Substitutions in a Minibinder Designed Against Josephin-2

The target is Josephin-2 from Lophotrochozoa.

Target sequence: MKNRVETESANGGVQIYHERQEKELCAIHAMNNLFQRKAFVQKDIDKLCYQLSPSTFFNPHRSMFGTGNYDVNVIMAAMESQGHEVIWFDKRRNTDELQLENIEGFILNIPSDYKLGGLIPLSFNRKHWVAIRKIVDTYYNLDSKLKSPDSLGDSRKVLHYLQTQLLEKERELLIIVKPEIHKDGSWKRAT

Starting minibinder sequence: MTERERKLVRKFRELLEEARRSGDTIFERAFRQVAELMEEDPEHAADLAERFMRLVFGDYEELLE

Predicted complex (target, then binder):
């Protein structure tokens, strides 16, 4: 049985909800860390996955059962269930184009690197999901693999952090917004 | 474009149309966002399609058959 550890940082009087992953990658932790509460348990995600399967003939959800890995469609469905929408950032653009005041947070997709007894890493095709958001006036890396949330700093510093991350191979950025912000395009800075 | 790139873009558009026919609004919305980027930048459409299909399906190469 895997027990999740909730850690709250009281540094400077700020309380942060942080789920730690003990062994496995889990998009649930990223989404709960994004929402700063226990918004989902595995049962909720299993239900969303089954609901998606009958309506798609692409079989895109093969990796979701039994491993805790999730595809972007399940994340999109989960975000919509909580009144949010997901935008896939075109990483050819500069993150300076992001209007942070209108963005709820980010989910970064990065490679996961696990080694089993010196064998070739099984994580070559595995995904890891990382929540990044502002809490009070500071942006945090809420990666469930961290012992505690990592302060990224202010708006300028988080944009630089995201830009640097997206220069790396096989990284993708999901932008989490309210539906009206997606519809009117105000997640991007005005030119 | 190379022949592989043409197959990739064609498969992407087939998946978008299939999502429309099946009524899968989440799939359709996701693919449509990418299709719009592809229309804005035809020179890199295959790269965009590949990145998104890898994000969604992982090892997508069997789909290109």
């Amino acid at each position: 049985m895997k027990n999740r550890v909730e850690t709250e940082s009281a540094n400077g009087g700020v309380q942060i909800y942080h789920e730690r992953q003990e062994k496995e990658l889990c998009a649930i932790h990223a989404m709960n860390n994004l929402f700063q509460r226990k918004a989902f348990v595995q049962k909720d995600i299993d239900k969303l996955c089954y609901q998606l399967s009958p309506s798609t003939f692409f079989n895109p959800h093969r990796s979701m059962f039994g491993t805790g890995n999730y595809d972007v469609n399940v994340i999109m469905a989960a975000m919509e269930s909580q009144g949010h929408e997901v935008i896939w950032f075109d990483k050819r653009r500069n993150t300076d184009e992001l209007q942070l005041e209108n963005i709820e947070g980010f989910i970064l997709n990065i490679p996961s690197d696990y080694k089993l007894g010196g064998l070739i890493p099984l994580s070559f095709n595995r995904k890891h999901w990382v929540a990044i958001r502002k809490i009070v006036d500071t942006y945090y890396n809420l990666d469930s693999k961290l012992k505690s949330p990592d302060s990224l700093g202010d708006s300028r510093k988080v944009l630089h952090y995201l830009q640097t991350q997206l220069l790396e191979k096989e990284r993708e950025l999901l932008i989490i917004v309210k539906p009206e912000i997606h519809k009117d395009g105000s997640w991007k800075r005005a030119t | 474009m190379t022949e592989r790139e043409r197959k990739l873009v064609r498969k992407f558009r087939e998946l978008l149309e299939e999502a429309r026919r099946s009524g899968d609004t989440i799939f359709e919305r996701a693919f449509r966002q990418v299709a719009e980027l592809m229309e804005e930048d035809p020179e890199h459409a295959a790269d965009l399609a590949e990145r998104f299909m890898r994000l969604v399906f992982g090892d997508y190469e069997e789909l290109l058959e």

None of these binders has been made or assayed; all structures and effects on binding are computed predictions.

Trial 1 introduces E17R/D59N into the starting design, the initial parent, and the pair is predicted to be tolerated. Binder position 17, in helix 1, has no lasting target contact with either charge, and loop position 59 only grazes target N125 as aspartate or asparagine. Such peripheral sites probably contribute little, and the parent is unchanged.

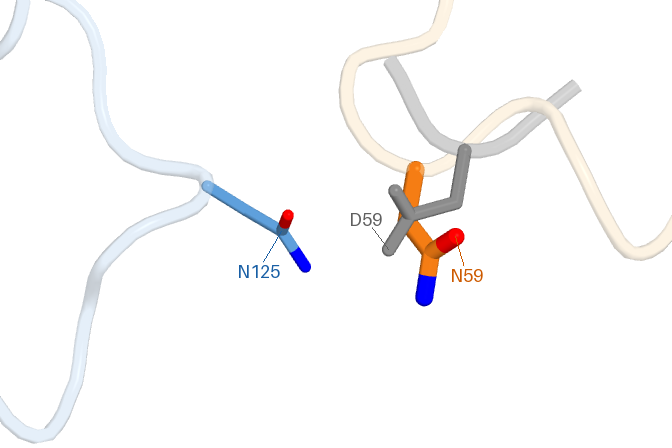
D59N near target N125, with the old side chain in gray, the new one in orange and target residues in blue. The close-ups each come from a single predicted structure, whose polar contacts are dashed; the text follows the consensus of the predictions, so the two can differ.

In trial 2, A30Q in helix 2 is computed to be neutral. Glutamine rests against target M76, as alanine does, although binder Q33 loses its hydrogen bonds to the backbone of target V86 and W88. The longer side chain brings no net gain and is not adopted.

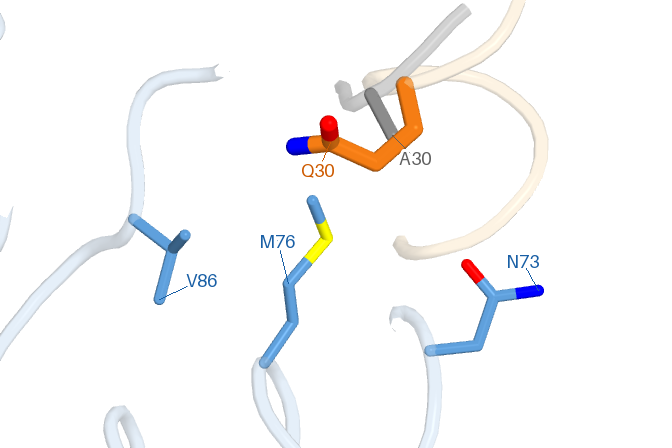
A30Q with target N73, M76 and V86.

The F52L substitution of trial 3, in helix 3, is predicted to be tolerated. Leucine keeps the phenylalanine's contact with target W88, suggesting that this hydrophobic site does not require an aromatic ring. Binder I26 exchanges some of its partners, and the parent stays as it is.

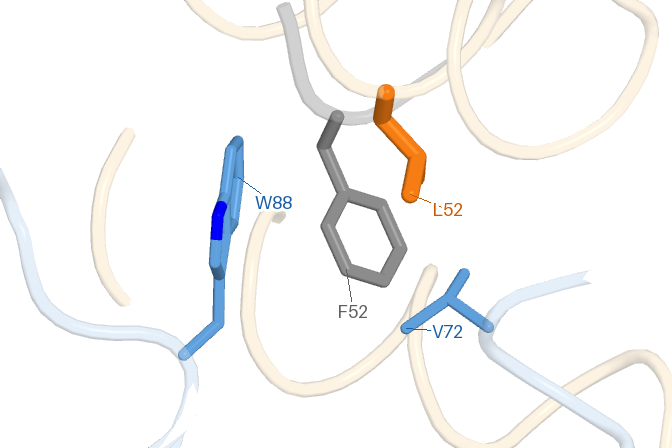
F52L with target V72 and W88.

Trial 4 makes V56S in helix 3, which is computed to be favorable. Valine lies against target V72, whereas serine donates or accepts a hydrogen bond at target N73. Binder F52 now reaches target V72 and M76, and binder R51 rests against target E172, while a few contacts elsewhere lapse. The smaller residue may let the helix settle more snugly. This variant becomes the parent.

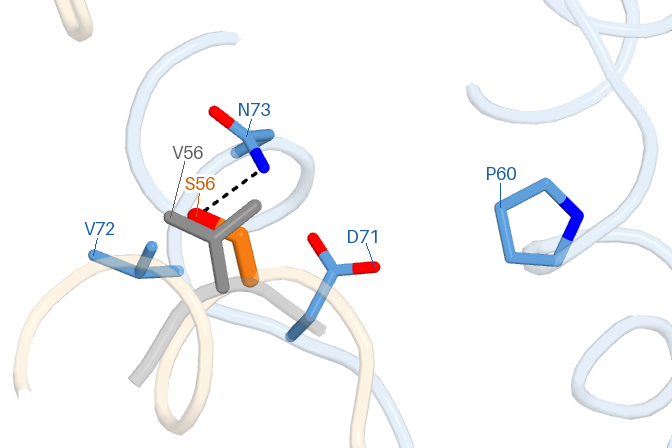
V56S with target P60, D71, V72 and N73.

Trial 5 combines A45Q/S56V, with an effect computed to be unfavorable. Binder position 45 in helix 3 stays out of steady contact, while valine gives up the hydrogen bond to target N73 and returns to target V72. The binder shifts, losing the backbone hydrogen bond between its L55 and target V72. Since S56V undoes the preceding gain, it is the likelier cause, and the parent is retained.

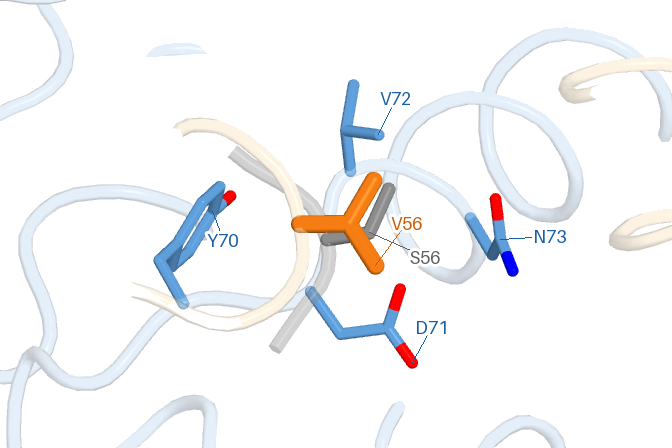
S56V with target Y70, D71, V72 and N73.

For S56N, in trial 6, the predicted effect is severely damaging. Asparagine still hydrogen-bonds to target N73, but it also presses against target V72. Again the binder moves, its L55 loses the backbone hydrogen bond, and its F52 leaves target M76. A polar group is evidently not enough: the site appears too cramped for anything much larger than serine, which is kept.

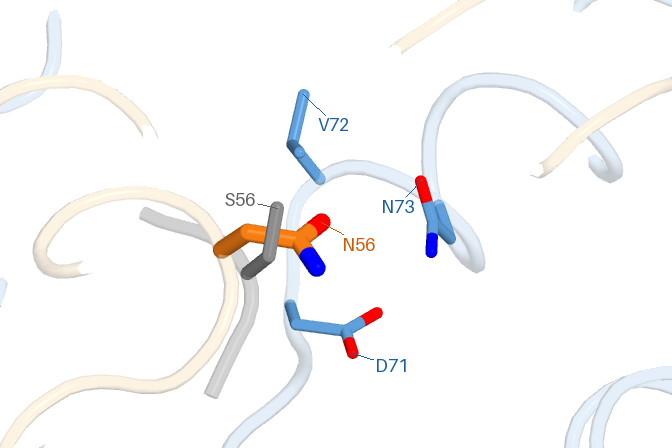
S56N with target D71, V72 and N73.

In trial 7, I26Y in helix 2 is computed to be unfavorable and is discarded. Both isoleucine and tyrosine lie against target L52, A77 and E80, so the contacts do not explain the loss. A broad, rigid ring may simply fit this surface less well than a compact aliphatic group.

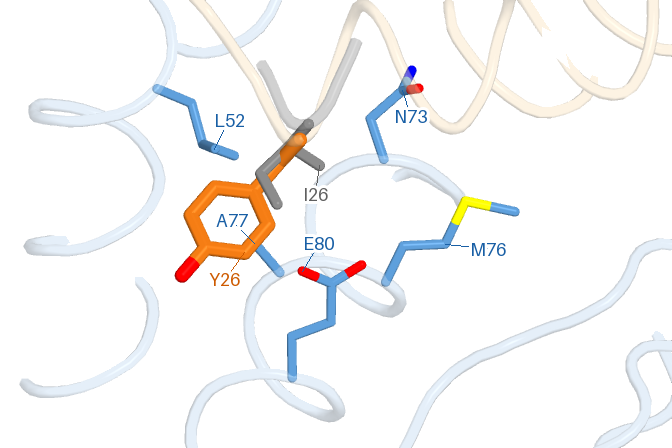
I26Y with target L52, N73, M76, A77 and E80.

Trial 8 shortens a helix 1 side chain with E18D, a substitution predicted to be tolerated. Aspartate preserves both the negative charge and the contact with target F57, so the extra methylene of glutamate seems unimportant. The parent remains the same.

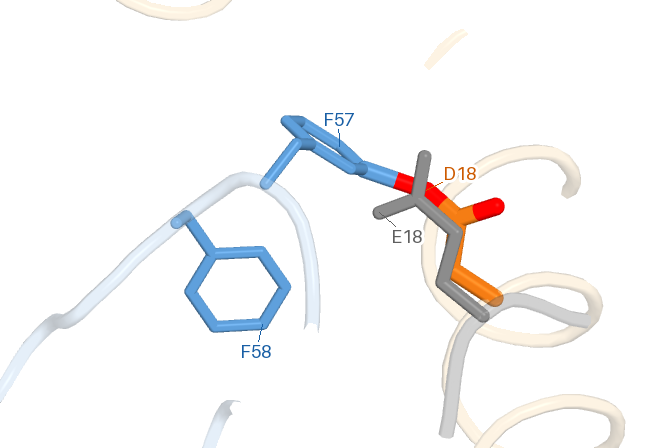
E18D with target F57 and F58.

The D41F/E62R pair of trial 9 is predicted to be advantageous. In the loop after helix 2, binder D41 forms a salt bridge with target R92; phenylalanine abandons it and only brushes target D90 and R93. Binder position 62, in helix 4, has no steady contact before or after. Salt bridges appear nearby, however, joining binder E40 to target R93, binder D47 to target R92, and binder R51 to target D90. This reorganized network may account for the gain, although neither substitution can be credited alone. Both are carried forward.

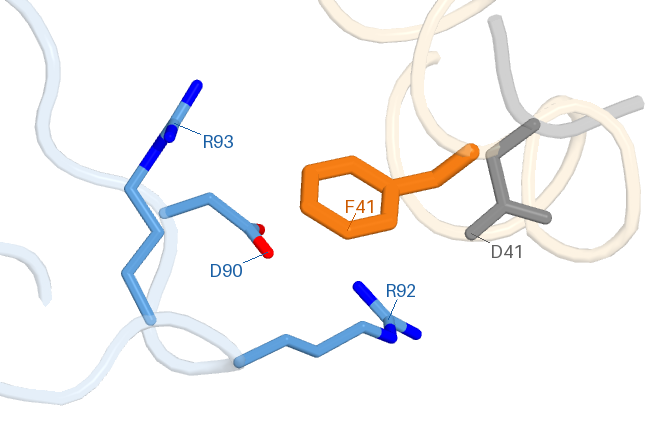
D41F with target D90, R92 and R93.

Trial 10, S22E/S56A, is computed to make no appreciable difference. At binder position 22 in helix 1, glutamate turns a glancing contact with target S55 into a closer, hydrogen-bonded one. Alanine at binder position 56 loses the hydrogen bond to target N73 and only skims that region. The effects may cancel, or smallness at 56 may matter more than the hydroxyl. The pair is not adopted.

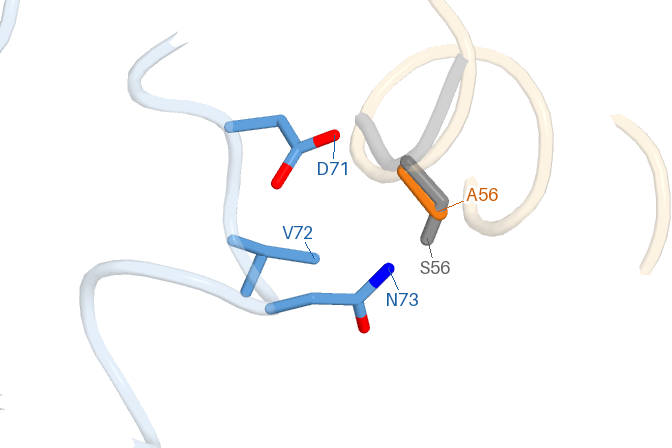
S56A with target D71, V72 and N73.

In trial 11, the loop substitution H44M is predicted to be highly damaging. The parent's histidine lies against target R92 and hydrogen-bonds to it, a polar interaction that methionine is poorly equipped to replace. The variant cannot be placed reliably on the target, so its contacts are unknown. Histidine is retained.

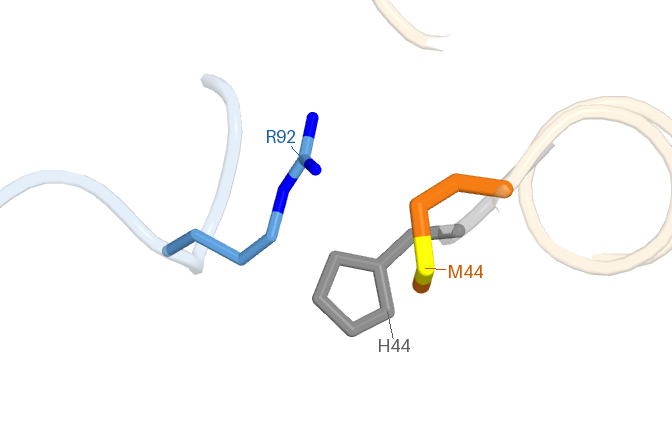
H44M with target R92.

Trial 12 pairs S22E/F31L, and the result is computed to be favorable. Glutamate here merely grazes target P54 and S55, little more than serine does, and binder position 31 in helix 2 has no steady target contact with either side chain. Binder F41 now rests against target R92, while binder F27 leaves target H61. A small adjustment of the binder's own packing is plausible, but the contacts give no clear explanation and neither substitution is isolated. Both enter the parent.

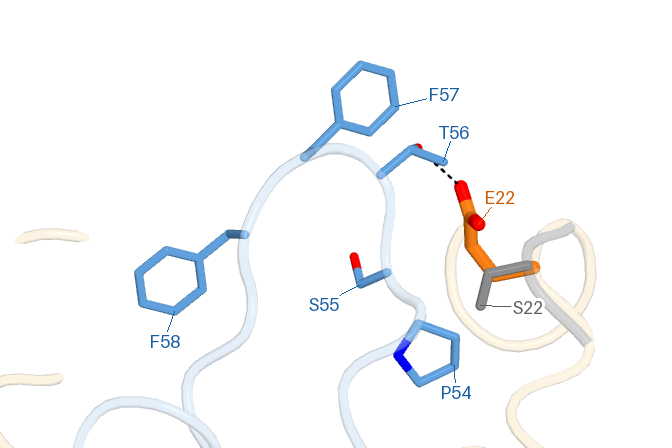
S22E with target P54, S55, T56, F57 and F58.

A45Q alone, in trial 13, is predicted to be tolerated. Neither alanine nor glutamine engages the target, although binder R54 trades a backbone hydrogen bond to target K127 for a contact that brings like charges together. The result supports attributing the loss in trial 5 to S56V. The parent is unchanged.

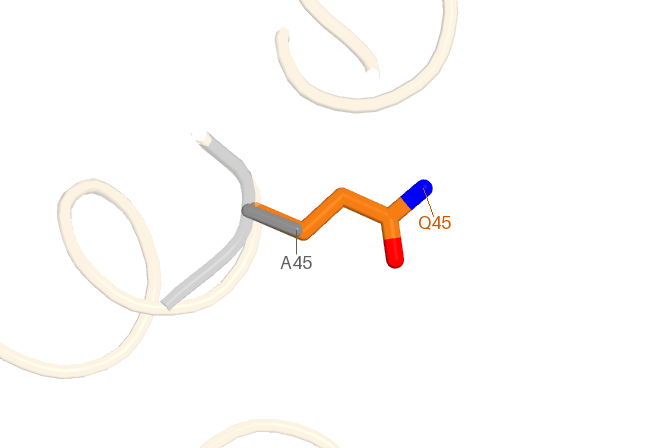
A45Q, with no target residue close enough to be drawn.

Trial 14 makes D47Q in helix 3, which is computed to be strongly unfavorable. Aspartate forms a salt bridge with target R92, whereas uncharged glutamine scarcely reaches it. With D41 already replaced, binder D47 is probably the arginine's main charge partner, and it is kept.

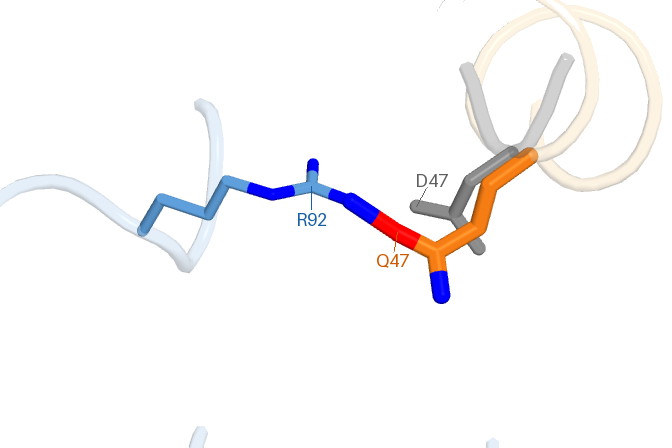
D47Q with target R92.

In trial 15, F27L/S56A is predicted to be damaging. Binder F27, in helix 2, lies against target N73, but leucine makes only slight contact, and alanine at 56 removes the hydrogen bond to the same residue. S56A was tolerated in the pair of trial 10, so the cause may be F27L or the loosening of both holds on target N73 at once. Neither substitution is kept.

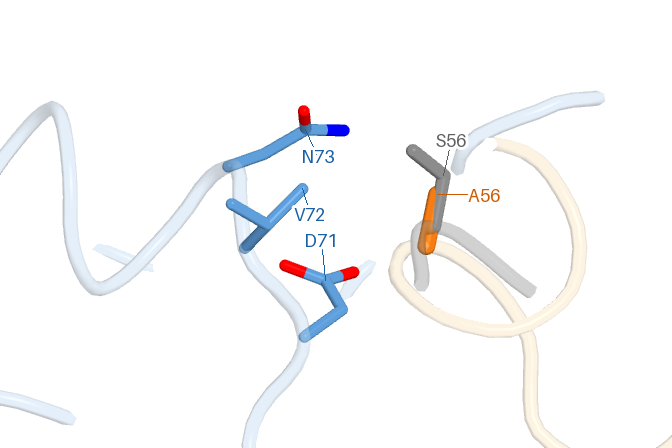
S56A with target D71, V72 and N73.

The effect of Q33K in helix 2, in trial 16, is computed to be very unfavorable. The glutamine amide hydrogen-bonds to the backbone of target V86 and W88, and the lysine variant has no dependable bound arrangement. An amide can both donate and accept hydrogen bonds along a strand edge, whereas lysine only donates and brings a charge, which may explain the loss. The parent is retained.

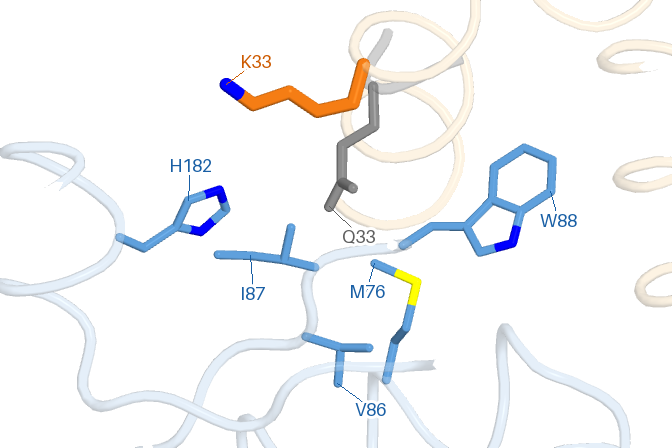
Q33K, laid onto the parent's pose, with target M76, V86, I87, W88 and H182.

The best design is therefore that of trial 12, carrying S22E/F31L/D41F/V56S/E62R. Its interface is modelled with confidence, and it is predicted to be far better than the starting design.

Final minibinder sequence: MTERERKLVRKFRELLEEARREGDTIFERALRQVAELMEEFPEHAADLAERFMRLSFGDYERLLE

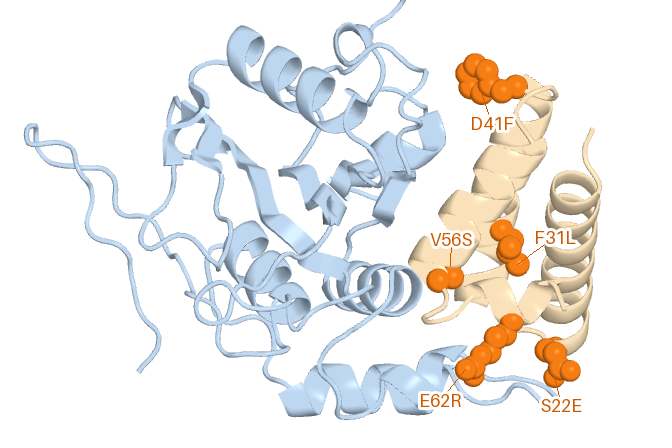
The whole final complex, with the target in pale blue, the binder in pale orange and side chains that differ from the start as orange spheres.

Against Josephin-2, the predictions favor a hydrophobic center with well-placed polar groups around it. Binder V34, L37, L48, F52 and L55 surround target W88, with leucine also acceptable at 52. At target N73, the preference is for a small residue, best exemplified by serine, at binder position 56, probably together with phenylalanine at 27. Binder position 26 does better with isoleucine than tyrosine, and position 33 with a glutamine that can bond to the target's strand backbone.

Target R92 is best served by an acidic residue at binder position 47 and a hydrogen-bonding histidine at 44. Binder R29, E40 and R51 supply further salt bridges to target E80, R93 and D90, respectively, though these were not varied. The predictions disfavor valine or asparagine at 56, lysine at 33, and removal of the polar partners of target R92 at 44 and 47, while binder positions 17, 18, 45 and 59 appear permissive.